The site on D-3-phosphoglycerate dehydrogenase from Pseudomonadota poses a mixed chemical problem. It is the face of a beta sheet, where aliphatic side chains, methionines and tyrosines lie beside arginines, so a binder must cover greasy surface while accommodating charged and polar groups. All the complexes here are computer models, and the outcomes are predicted from them rather than measured.

The target, possibly a single domain of the enzyme: MNFPEVSLPLHGGRRLMHIHENRPGVLTALNQIFADQGVNIAAQYLQTSARMGYVVIDIEADSDVAEKALLAMKAIPGTIRARLLY

The starting design, a helical minibinder of 92 residues: SREKEEDAVEFLAFLRRLIKRNPGAGVSSIIRLMRLTMKDAIERRRASRRIRRAYERSMRDILAYYRERGDKEGYREARRIYREYLRYVESQ

Here is the predicted structure of the unmutated complex.
Amino acid sequence: MNFPEVSLPLHGGRRLMHIHENRPGVLTALNQIFADQGVNIAAQYLQTSARMGYVVIDIEADSDVAEKALLAMKAIPGTIRARLLY
Amino acid sequence: SREKEEDAVEFLAFLRRLIKRNPGAGVSSIIRLMRLTMKDAIERRRASRRIRRAYERSMRDILAYYRERGDKEGYREARRIYREYLRYVESQ
Repeated sequence: MNFPEVSLPLHGGRRLMHIHENRPGVLTALNQIFADQGVNIAAQYLQTSARMGYVVIDIEADSDVAEKALLAMKAIPGTIRARLLY
Repeated sequence: SREKEEDAVEFLAFLRRLIKRNPGAGVSSIIRLMRLTMKDAIERRRASRRIRRAYERSMRDILAYYRERGDKEGYREARRIYREYLRYVESQ
């Protein structure tokens, strides 16, 4: 079985990752973080399984903004792990 | 930076533990995250020896996991992903 390759970001920006339980409200909470900060989302990659899912999110933001988003992501109920890759 | 290196190494170890605790439906997602972590490190020219060794250990654990369970489809896919990485190493 092949799974699709997550494409690398075309240029610059920051990449975040969120691993979470499959429960109501997680994706809504993720989207609200970026909406509240007025952050431009360049790309999103989502994968869901029966028990968990993950989102890889590319944003156009300075490191301070990305770190703030990371902290907010960690606070979402159902979070298993959040990372700022770069 | 050293912080980004440590984060990647710790994440790969975390993913190894997730496979052991949740051997069922989540394994393909975990493999994709490992592959992505390694690809990001390579693309950003941060594929240090520590990260490469952590990735190699993670992929060997996945191959052993599938072999022990007789999961030929999973083993074939994991081996294919690991060969992709080995081609990168040989090109360095």

At the start, the binder's first helix sets Phe11 and Phe14 against the sheet and pairs Asp7 with the target's Arg81 and Arg83. Its second helix lays Leu33 on the target's Met17, Ile19 and Tyr54, and also meets the target's N-terminal segment.

## Mutant 1

Glutamate 43 to aspartate, with arginine 80 to isoleucine, scores level with the starting design. The shorter acid on helix 2 only grazes the target's Leu8, against which the glutamate rested, and position 80 on helix 4 has no lasting contact either way. The Leu8 contact seems dispensable. Neither mutation is kept.

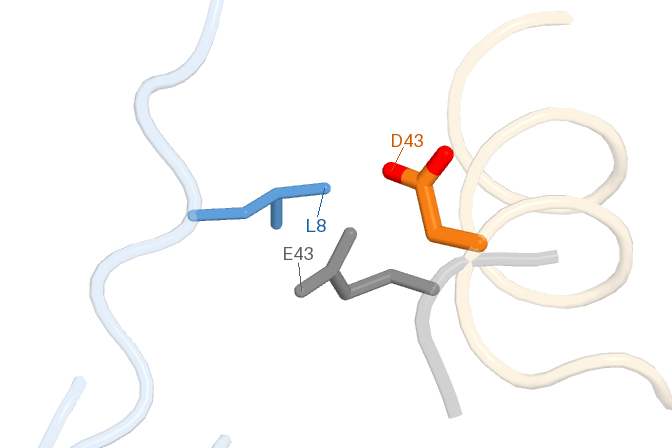
Glutamate 43 to aspartate beside the target's Leu8, with the old side chain gray, the new one orange and the target blue. Each close-up shows one of several predicted models, with close polar atoms joined by dashes; the description keeps to bonds found in a majority of the models.

## Mutant 2

Lysine 4 to asparagine and glutamate 43 to glycine together score below the start. Lys4, on helix 1, hydrogen-bonded to the backbone of the target's Leu84. Asparagine may not reach that far, and glycine may loosen helix 2, but the mutant cannot be placed reliably, so its contacts are unknown.

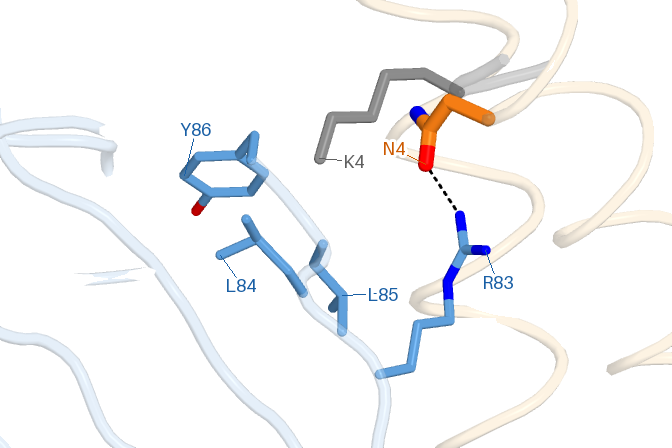
Lysine 4 to asparagine, with the target's Arg83, Leu84, Leu85 and Tyr86.

## Mutant 3

Combining lysine 4 to leucine, aspartate 7 to isoleucine, leucine 15 to isoleucine and leucine 33 to isoleucine scores far below the start. No dependable pose emerges. Hydrocarbon cannot replace Lys4's hydrogen bond or Asp7's salt bridges, and a beta-branched residue at 33 may fit the sheet less well. Leu15 only brushed the target's Ile19, though any of these mutations could contribute.

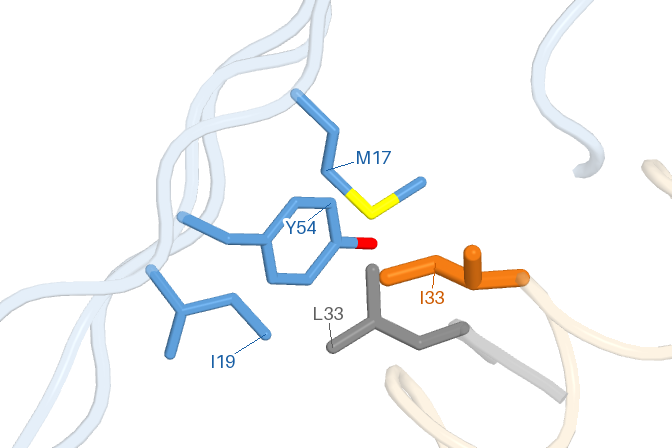
Leucine 33 to isoleucine, overlaid on the earlier pose, with the target's Met17, Ile19 and Tyr54.

## Mutant 4

With phenylalanine 14 to valine and glutamate 43 to phenylalanine, the design scores below the start. Its placement becomes uncertain. Phe14 lay against the target's Ile80 and Arg81, and valine is plausibly too short to do so, although the new ring at 43 may also cost something.

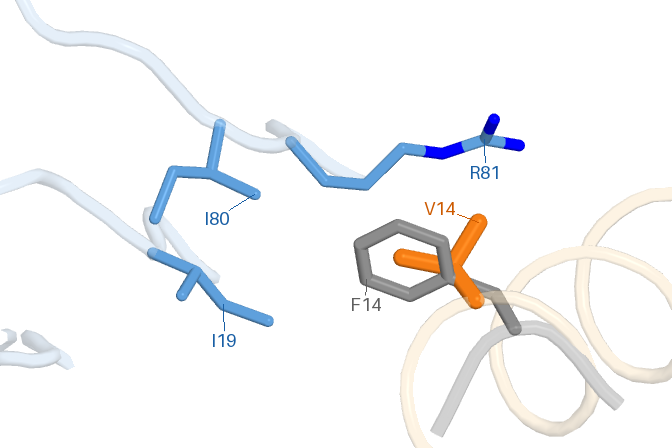
Phenylalanine 14 to valine, with the target's Ile19, Ile80 and Arg81.

## Mutant 5

Phenylalanine 14 to methionine, alanine 25 to glycine, glutamate 77 to aspartate and arginine 80 to glutamate leave the score essentially unchanged. Met14 keeps the packing against the target's Ile80 and Arg81, suggesting that nonpolar reach matters more here than aromaticity. Loop position 25 gives up a glancing contact with target residues 49 to 51, position 77 on helix 4 leaves the target's Met1, and binder position 80 stays clear. The start remains the best design so far.

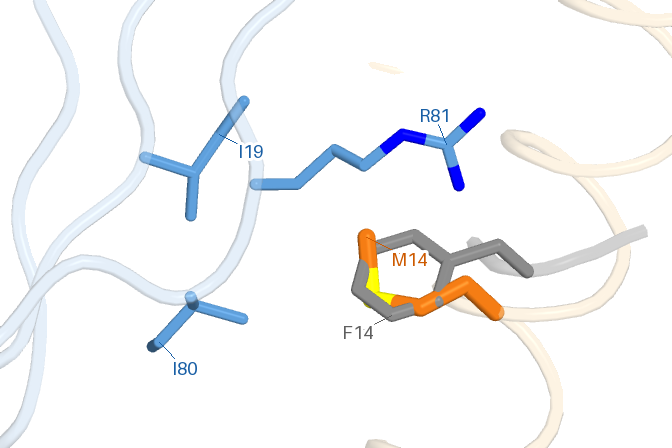
Phenylalanine 14 to methionine, with the target's Ile19, Ile80 and Arg81.

## Mutant 6

This mutant carries glutamate 10 to leucine, serine 29 to aspartate, arginine 35 to tryptophan and lysine 39 to aspartate, and scores far below the start. Glu10 skimmed the target's Arg81, while Ser29, Arg35 and Lys39 met its Tyr54, Phe3 and Glu5 respectively. Without a trustworthy pose the cause is conjecture, but Asp39 would turn a salt bridge into repulsion, and Asp29 would press a charge against an aromatic ring.

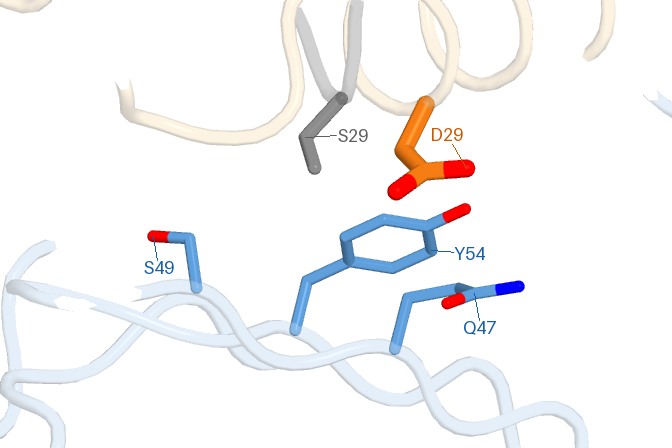
Serine 29 to aspartate, with the target's Gln47, Ser49 and Tyr54.

## Mutant 7

Aspartate 7 to arginine, paired with glutamate 77 to glutamine, scores far below the start. The binder finds no settled position. Charge reversal is the likelier cause, since it puts a cation where an acid paired with the target's Arg81 and Arg83, whereas mutant 5 lost Glu77's contact without evident harm.

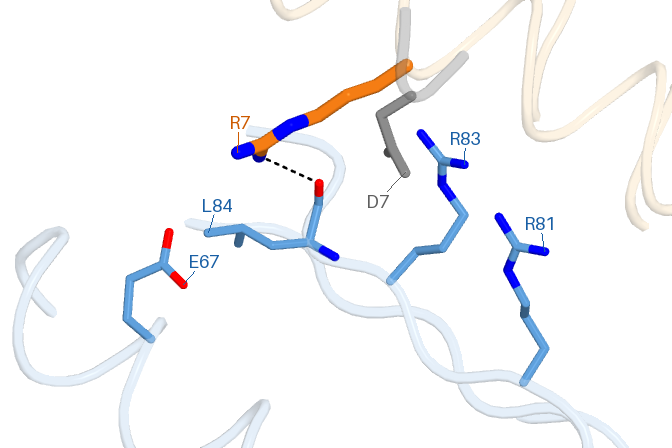
Aspartate 7 to arginine, with the target's Glu67, Arg81, Arg83 and Leu84.

## Mutant 8

Serine 29 to aspartate, arginine 32 to lysine, leucine 36 to arginine and glutamate 43 to aspartate, all on helix 2, score below the start. Arg32 hydrogen-bonded to the target's Gln47, and Leu36 covered its Val6 and Met17. The new arrangement is unresolved, but partly burying charges at 29 and 36 would probably be costly.

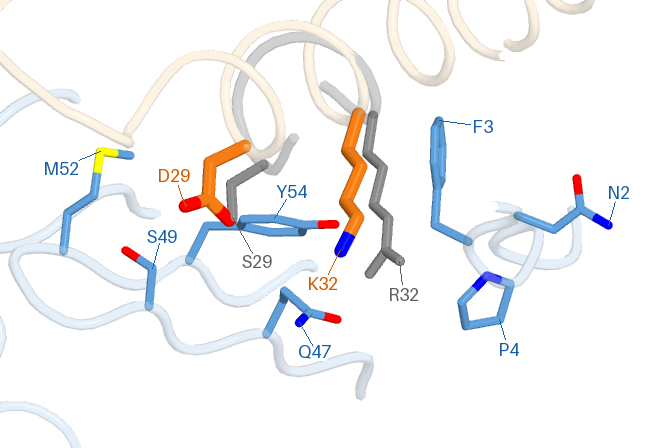
Serine 29 to aspartate and arginine 32 to lysine, overlaid on the earlier pose, near the target's Phe3, Gln47 and Tyr54.

## Mutant 9

Phenylalanine 11 to glutamate comes with serine 29 to aspartate, arginine 46 to leucine and glutamate 77 to valine, and the result scores far below the start. Phe11 nestled among the target's Met17, Ile19, Arg81 and Arg83. Despite those arginines, an acid probably cannot replace the ring's nonpolar packing. With several mutations and no reliable pose, the blame cannot be divided.

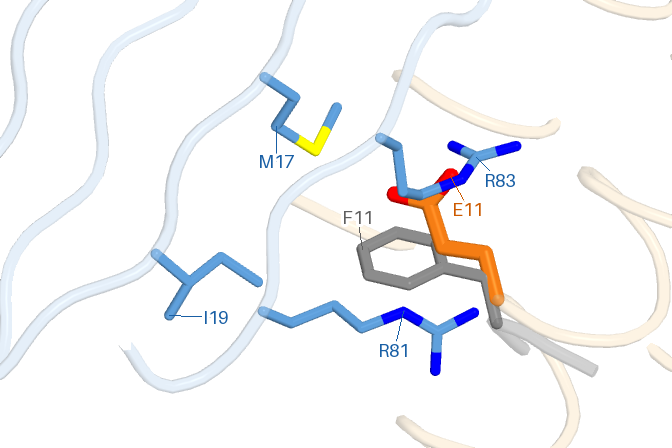
Phenylalanine 11 to glutamate, overlaid on the earlier pose, with the target's Met17, Ile19, Arg81 and Arg83.

## Mutant 10

Together, serine 29 to glutamine, aspartate 40 to lysine, glutamate 43 to aspartate and glutamate 77 to threonine score far below the start. The complex is poorly defined. Glutamine may crowd the target's Tyr54, while lysine replaces an acid that lay against the target's Tyr86, perhaps adding unwelcome charge to an arginine-rich face.

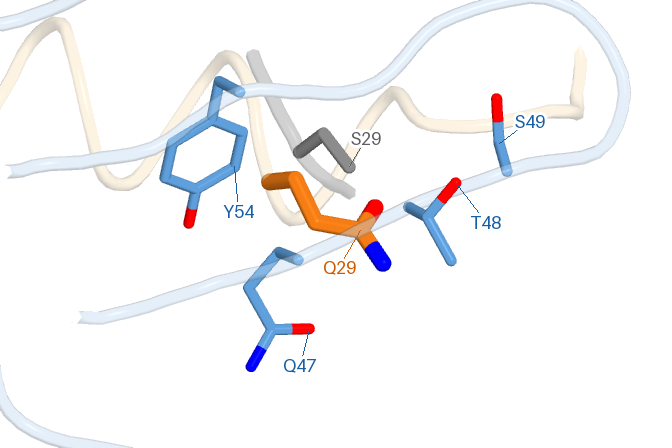
Serine 29 to glutamine, with the target's Gln47, Thr48, Ser49 and Tyr54.

## Mutant 11

Lysine 4 to valine plus phenylalanine 11 to lysine scores far below the start. No convincing pose remains. Valine cannot make Lys4's side-chain hydrogen bond, and Lys11 would bring positive charge between the target's arginines while abandoning the ring's packing.

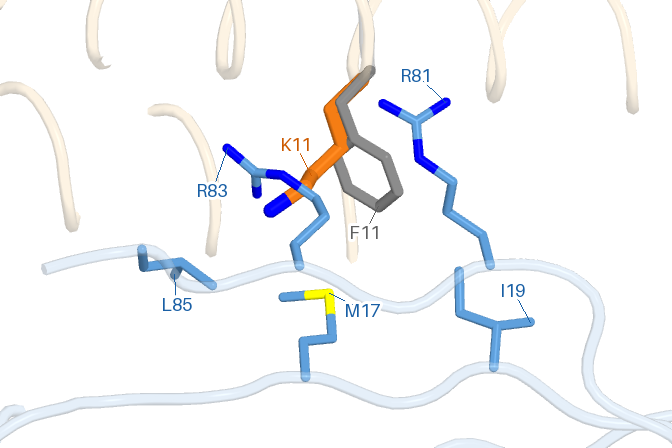
Phenylalanine 11 to lysine, overlaid on the earlier pose, near the target's Met17, Ile19, Arg81 and Arg83.

## Mutant 12

Serine 29 to glycine plus arginine 46 to valine scores above the start. The binder shifts. Gly29 only brushes the target's Gln47 and Tyr54, but the neighbouring Ser28 and Arg32 gain hydrogen bonds to its Gln47 and Tyr45 respectively, and Ile30 settles on its Tyr54. In a binder loop, Val46 leans on the target's Tyr86, where the arginine had merely grazed its Leu85.

Removing the serine side chain may let helix 2 seat better, though either mutation could be responsible. Lys4 loses its hydrogen bond, which therefore appears inessential. Both mutations carry forward in the new best design so far.

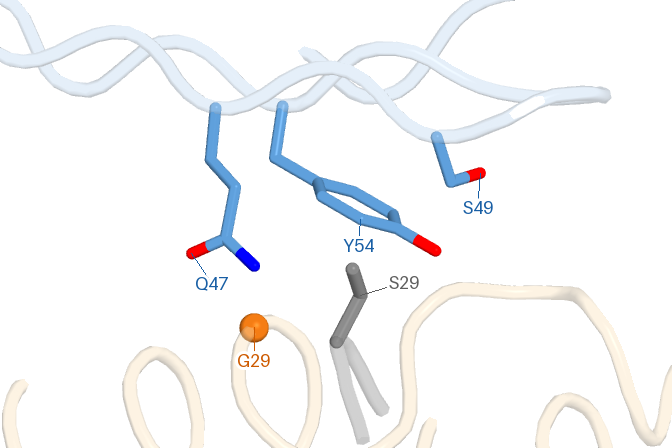
Serine 29 to glycine, with the target's Gln47, Ser49 and Tyr54.

## Mutant 13

Alanine 8 to aspartate, phenylalanine 14 to tyrosine, asparagine 22 to alanine and glutamate 77 to aspartate score far below the best design so far. Ala8 lay at the fringe of the target's Arg83, Asn22 rested on its Met52, and Glu77 had already left the interface. A hydroxyl near the target's Ile80, or lost loop packing at 22, might matter, but the pose is too uncertain to tell.

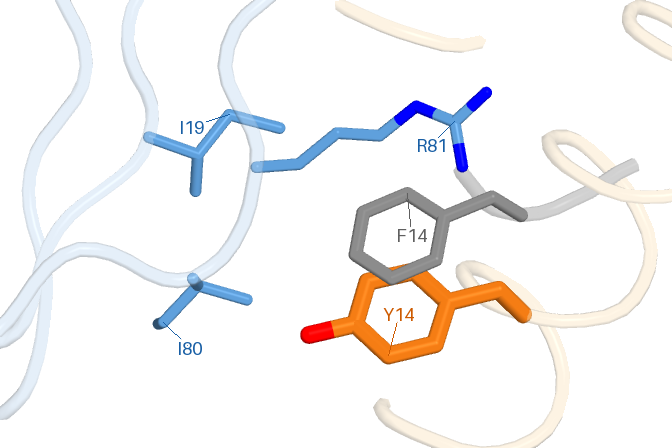
Phenylalanine 14 to tyrosine, with the target's Ile19, Ile80 and Arg81.

## Mutant 14

With phenylalanine 11 to tyrosine and alanine 25 to lysine, the design scores far below mutant 12. It cannot be placed with confidence. The hydroxyl may be hard to accommodate where Phe11 met the sheet, and lysine may disturb the loop where Ala25's backbone hydrogen-bonded to the target's Tyr54.

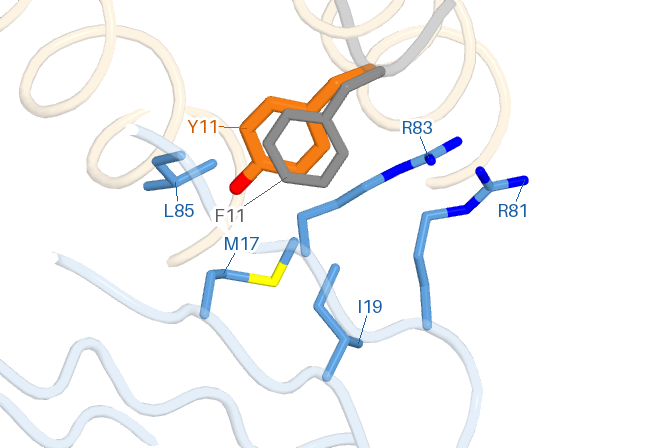
Phenylalanine 11 to tyrosine, near the target's Met17, Ile19, Arg81 and Arg83.

## Mutant 15

Aspartate 7 to glutamate, lysine 39 to glutamine, glutamate 43 to aspartate and isoleucine 81 to alanine together score above mutant 12. Position 7 loses its salt bridges and only skims the target's Arg83, but the binder's Glu10 now pairs with the target's Arg81, perhaps compensating. Gln39 keeps contact with the target's Phe3 and trades its Val6 for Leu8, which Asp43 also reaches. Binder position 81 stays off the interface. No single mutation can be credited, and all carry forward.

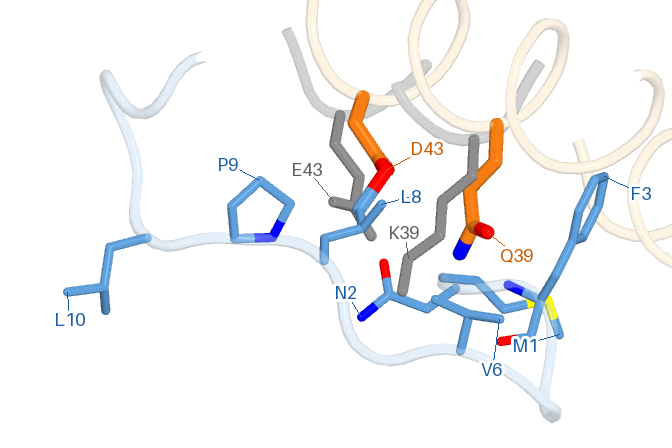
Lysine 39 to glutamine and glutamate 43 to aspartate, near the target's Phe3, Val6 and Leu8.

## Mutant 16

Glutamate 3 to arginine, with leucine 33 to phenylalanine, scores far above mutant 15. The ring retains leucine's contacts with the target's Met17, Ile19 and Tyr54 and extends to its His18, Val55 and Val56, spanning neighbouring strands. The backbones of binder Gly24 and Ala25 gain hydrogen bonds to the target's Ser49, and Ala25 meets its Met52. In exchange, binder Gly26 and Ser28 lose hydrogen bonds, and Lys4 leaves the target's Tyr86.

Position 3 has no persistent contact before or after, so fuller coverage of the sheet by Phe33 is the likely explanation, though it is not tested alone. This becomes the best design so far.

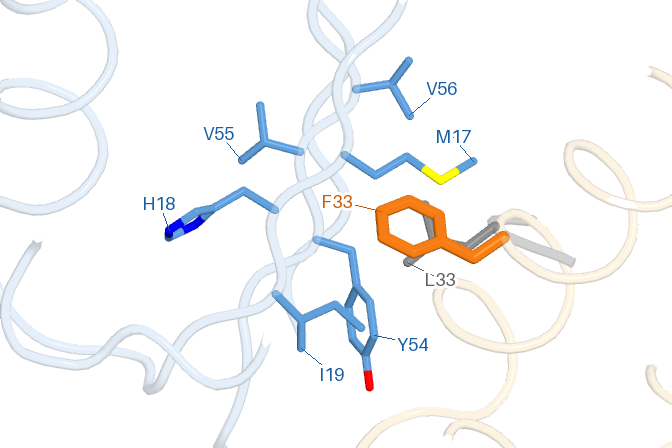
Leucine 33 to phenylalanine, with the target's Met17, His18, Ile19, Tyr54, Val55 and Val56.

## Mutant 17

Glutamate 10 to valine and alanine 25 to serine score far below mutant 16. The pose becomes unreliable. Valine cannot keep the salt bridge to the target's Arg81, and serine may unsettle the loop lying against its Ser49, Met52 and Tyr54. Either could explain the drop.

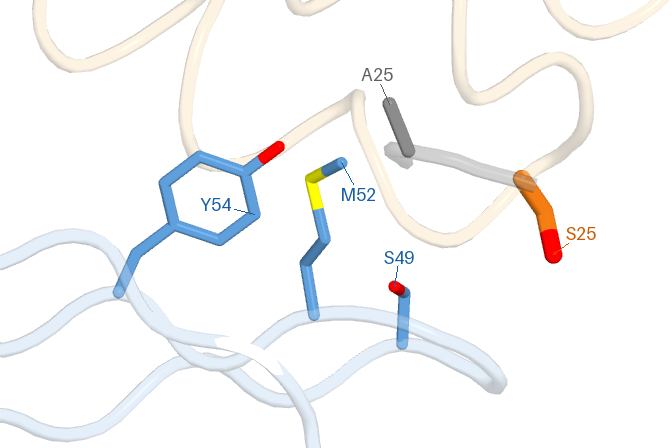
Alanine 25 to serine, overlaid on the earlier pose, with the target's Ser49, Met52 and Tyr54.

## Mutant 18

Phenylalanine 33 to leucine, with arginine 44 to tryptophan, scores far below mutant 16. Leu33 retreats to the target's Met17, Ile19 and Tyr54, and Trp44 loses the arginine's contact with its Tyr86. The binder shifts, regaining Ser28's hydrogen bond but losing those from Gly24 and Thr37. This fits an important role for Phe33, although the tryptophan may share the blame.

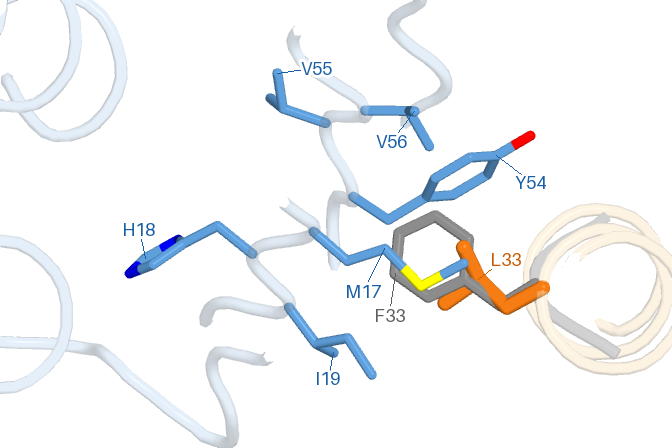
Phenylalanine 33 to leucine, with the target's Met17, His18, Ile19, Tyr54, Val55 and Val56.

## What the target wants

The best design overall is mutant 16, which scores far above the start and has a confidently predicted interface. It differs from the start by Arg3, Glu7, Gly29, Phe33, Gln39, Asp43, Val46 and Ala81.

Its sequence: SRRKEEEAVEFLAFLRRLIKRNPGAGVSGIIRFMRLTMQDAIDRRVASRRIRRAYERSMRDILAYYRERGDKEGYREARRAYREYLRYVESQ

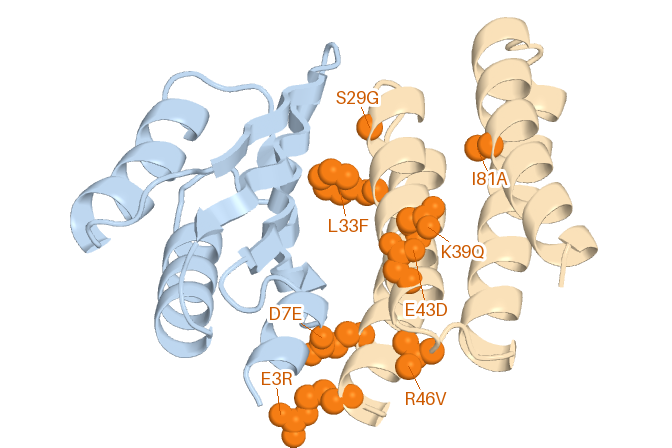
The final complex, with the target pale blue, the binder pale orange and the side chains that differ from the start as orange spheres.

The predictions favor a broad nonpolar centre: binder Phe33 across the strands bearing the target's Met17, Ile19 and Tyr54, Phe11 against its Met17, Arg81 and Arg83, and phenylalanine or methionine at 14 over its Ile80. Around this they favor an acid on helix 1, finally Glu10, paired with the target's Arg81, along with glycine at 29 and a compact Gly24–Ala25 loop whose backbone bonds to the target's Ser49 and Tyr54. Binder Thr37, Asp40 and Arg44 complete the edge along the target's Arg83, Leu85 and Tyr86.

Because mutations always come in groups, the cautions are inferences. The predictions disfavor charges or a hydroxyl at binder position 11, valine or tyrosine at 14, acidic or larger side chains at 29, polar ones at 25, anything that shrinks the packing at 33, and nonpolar or positive replacements for the acids facing the target's arginines.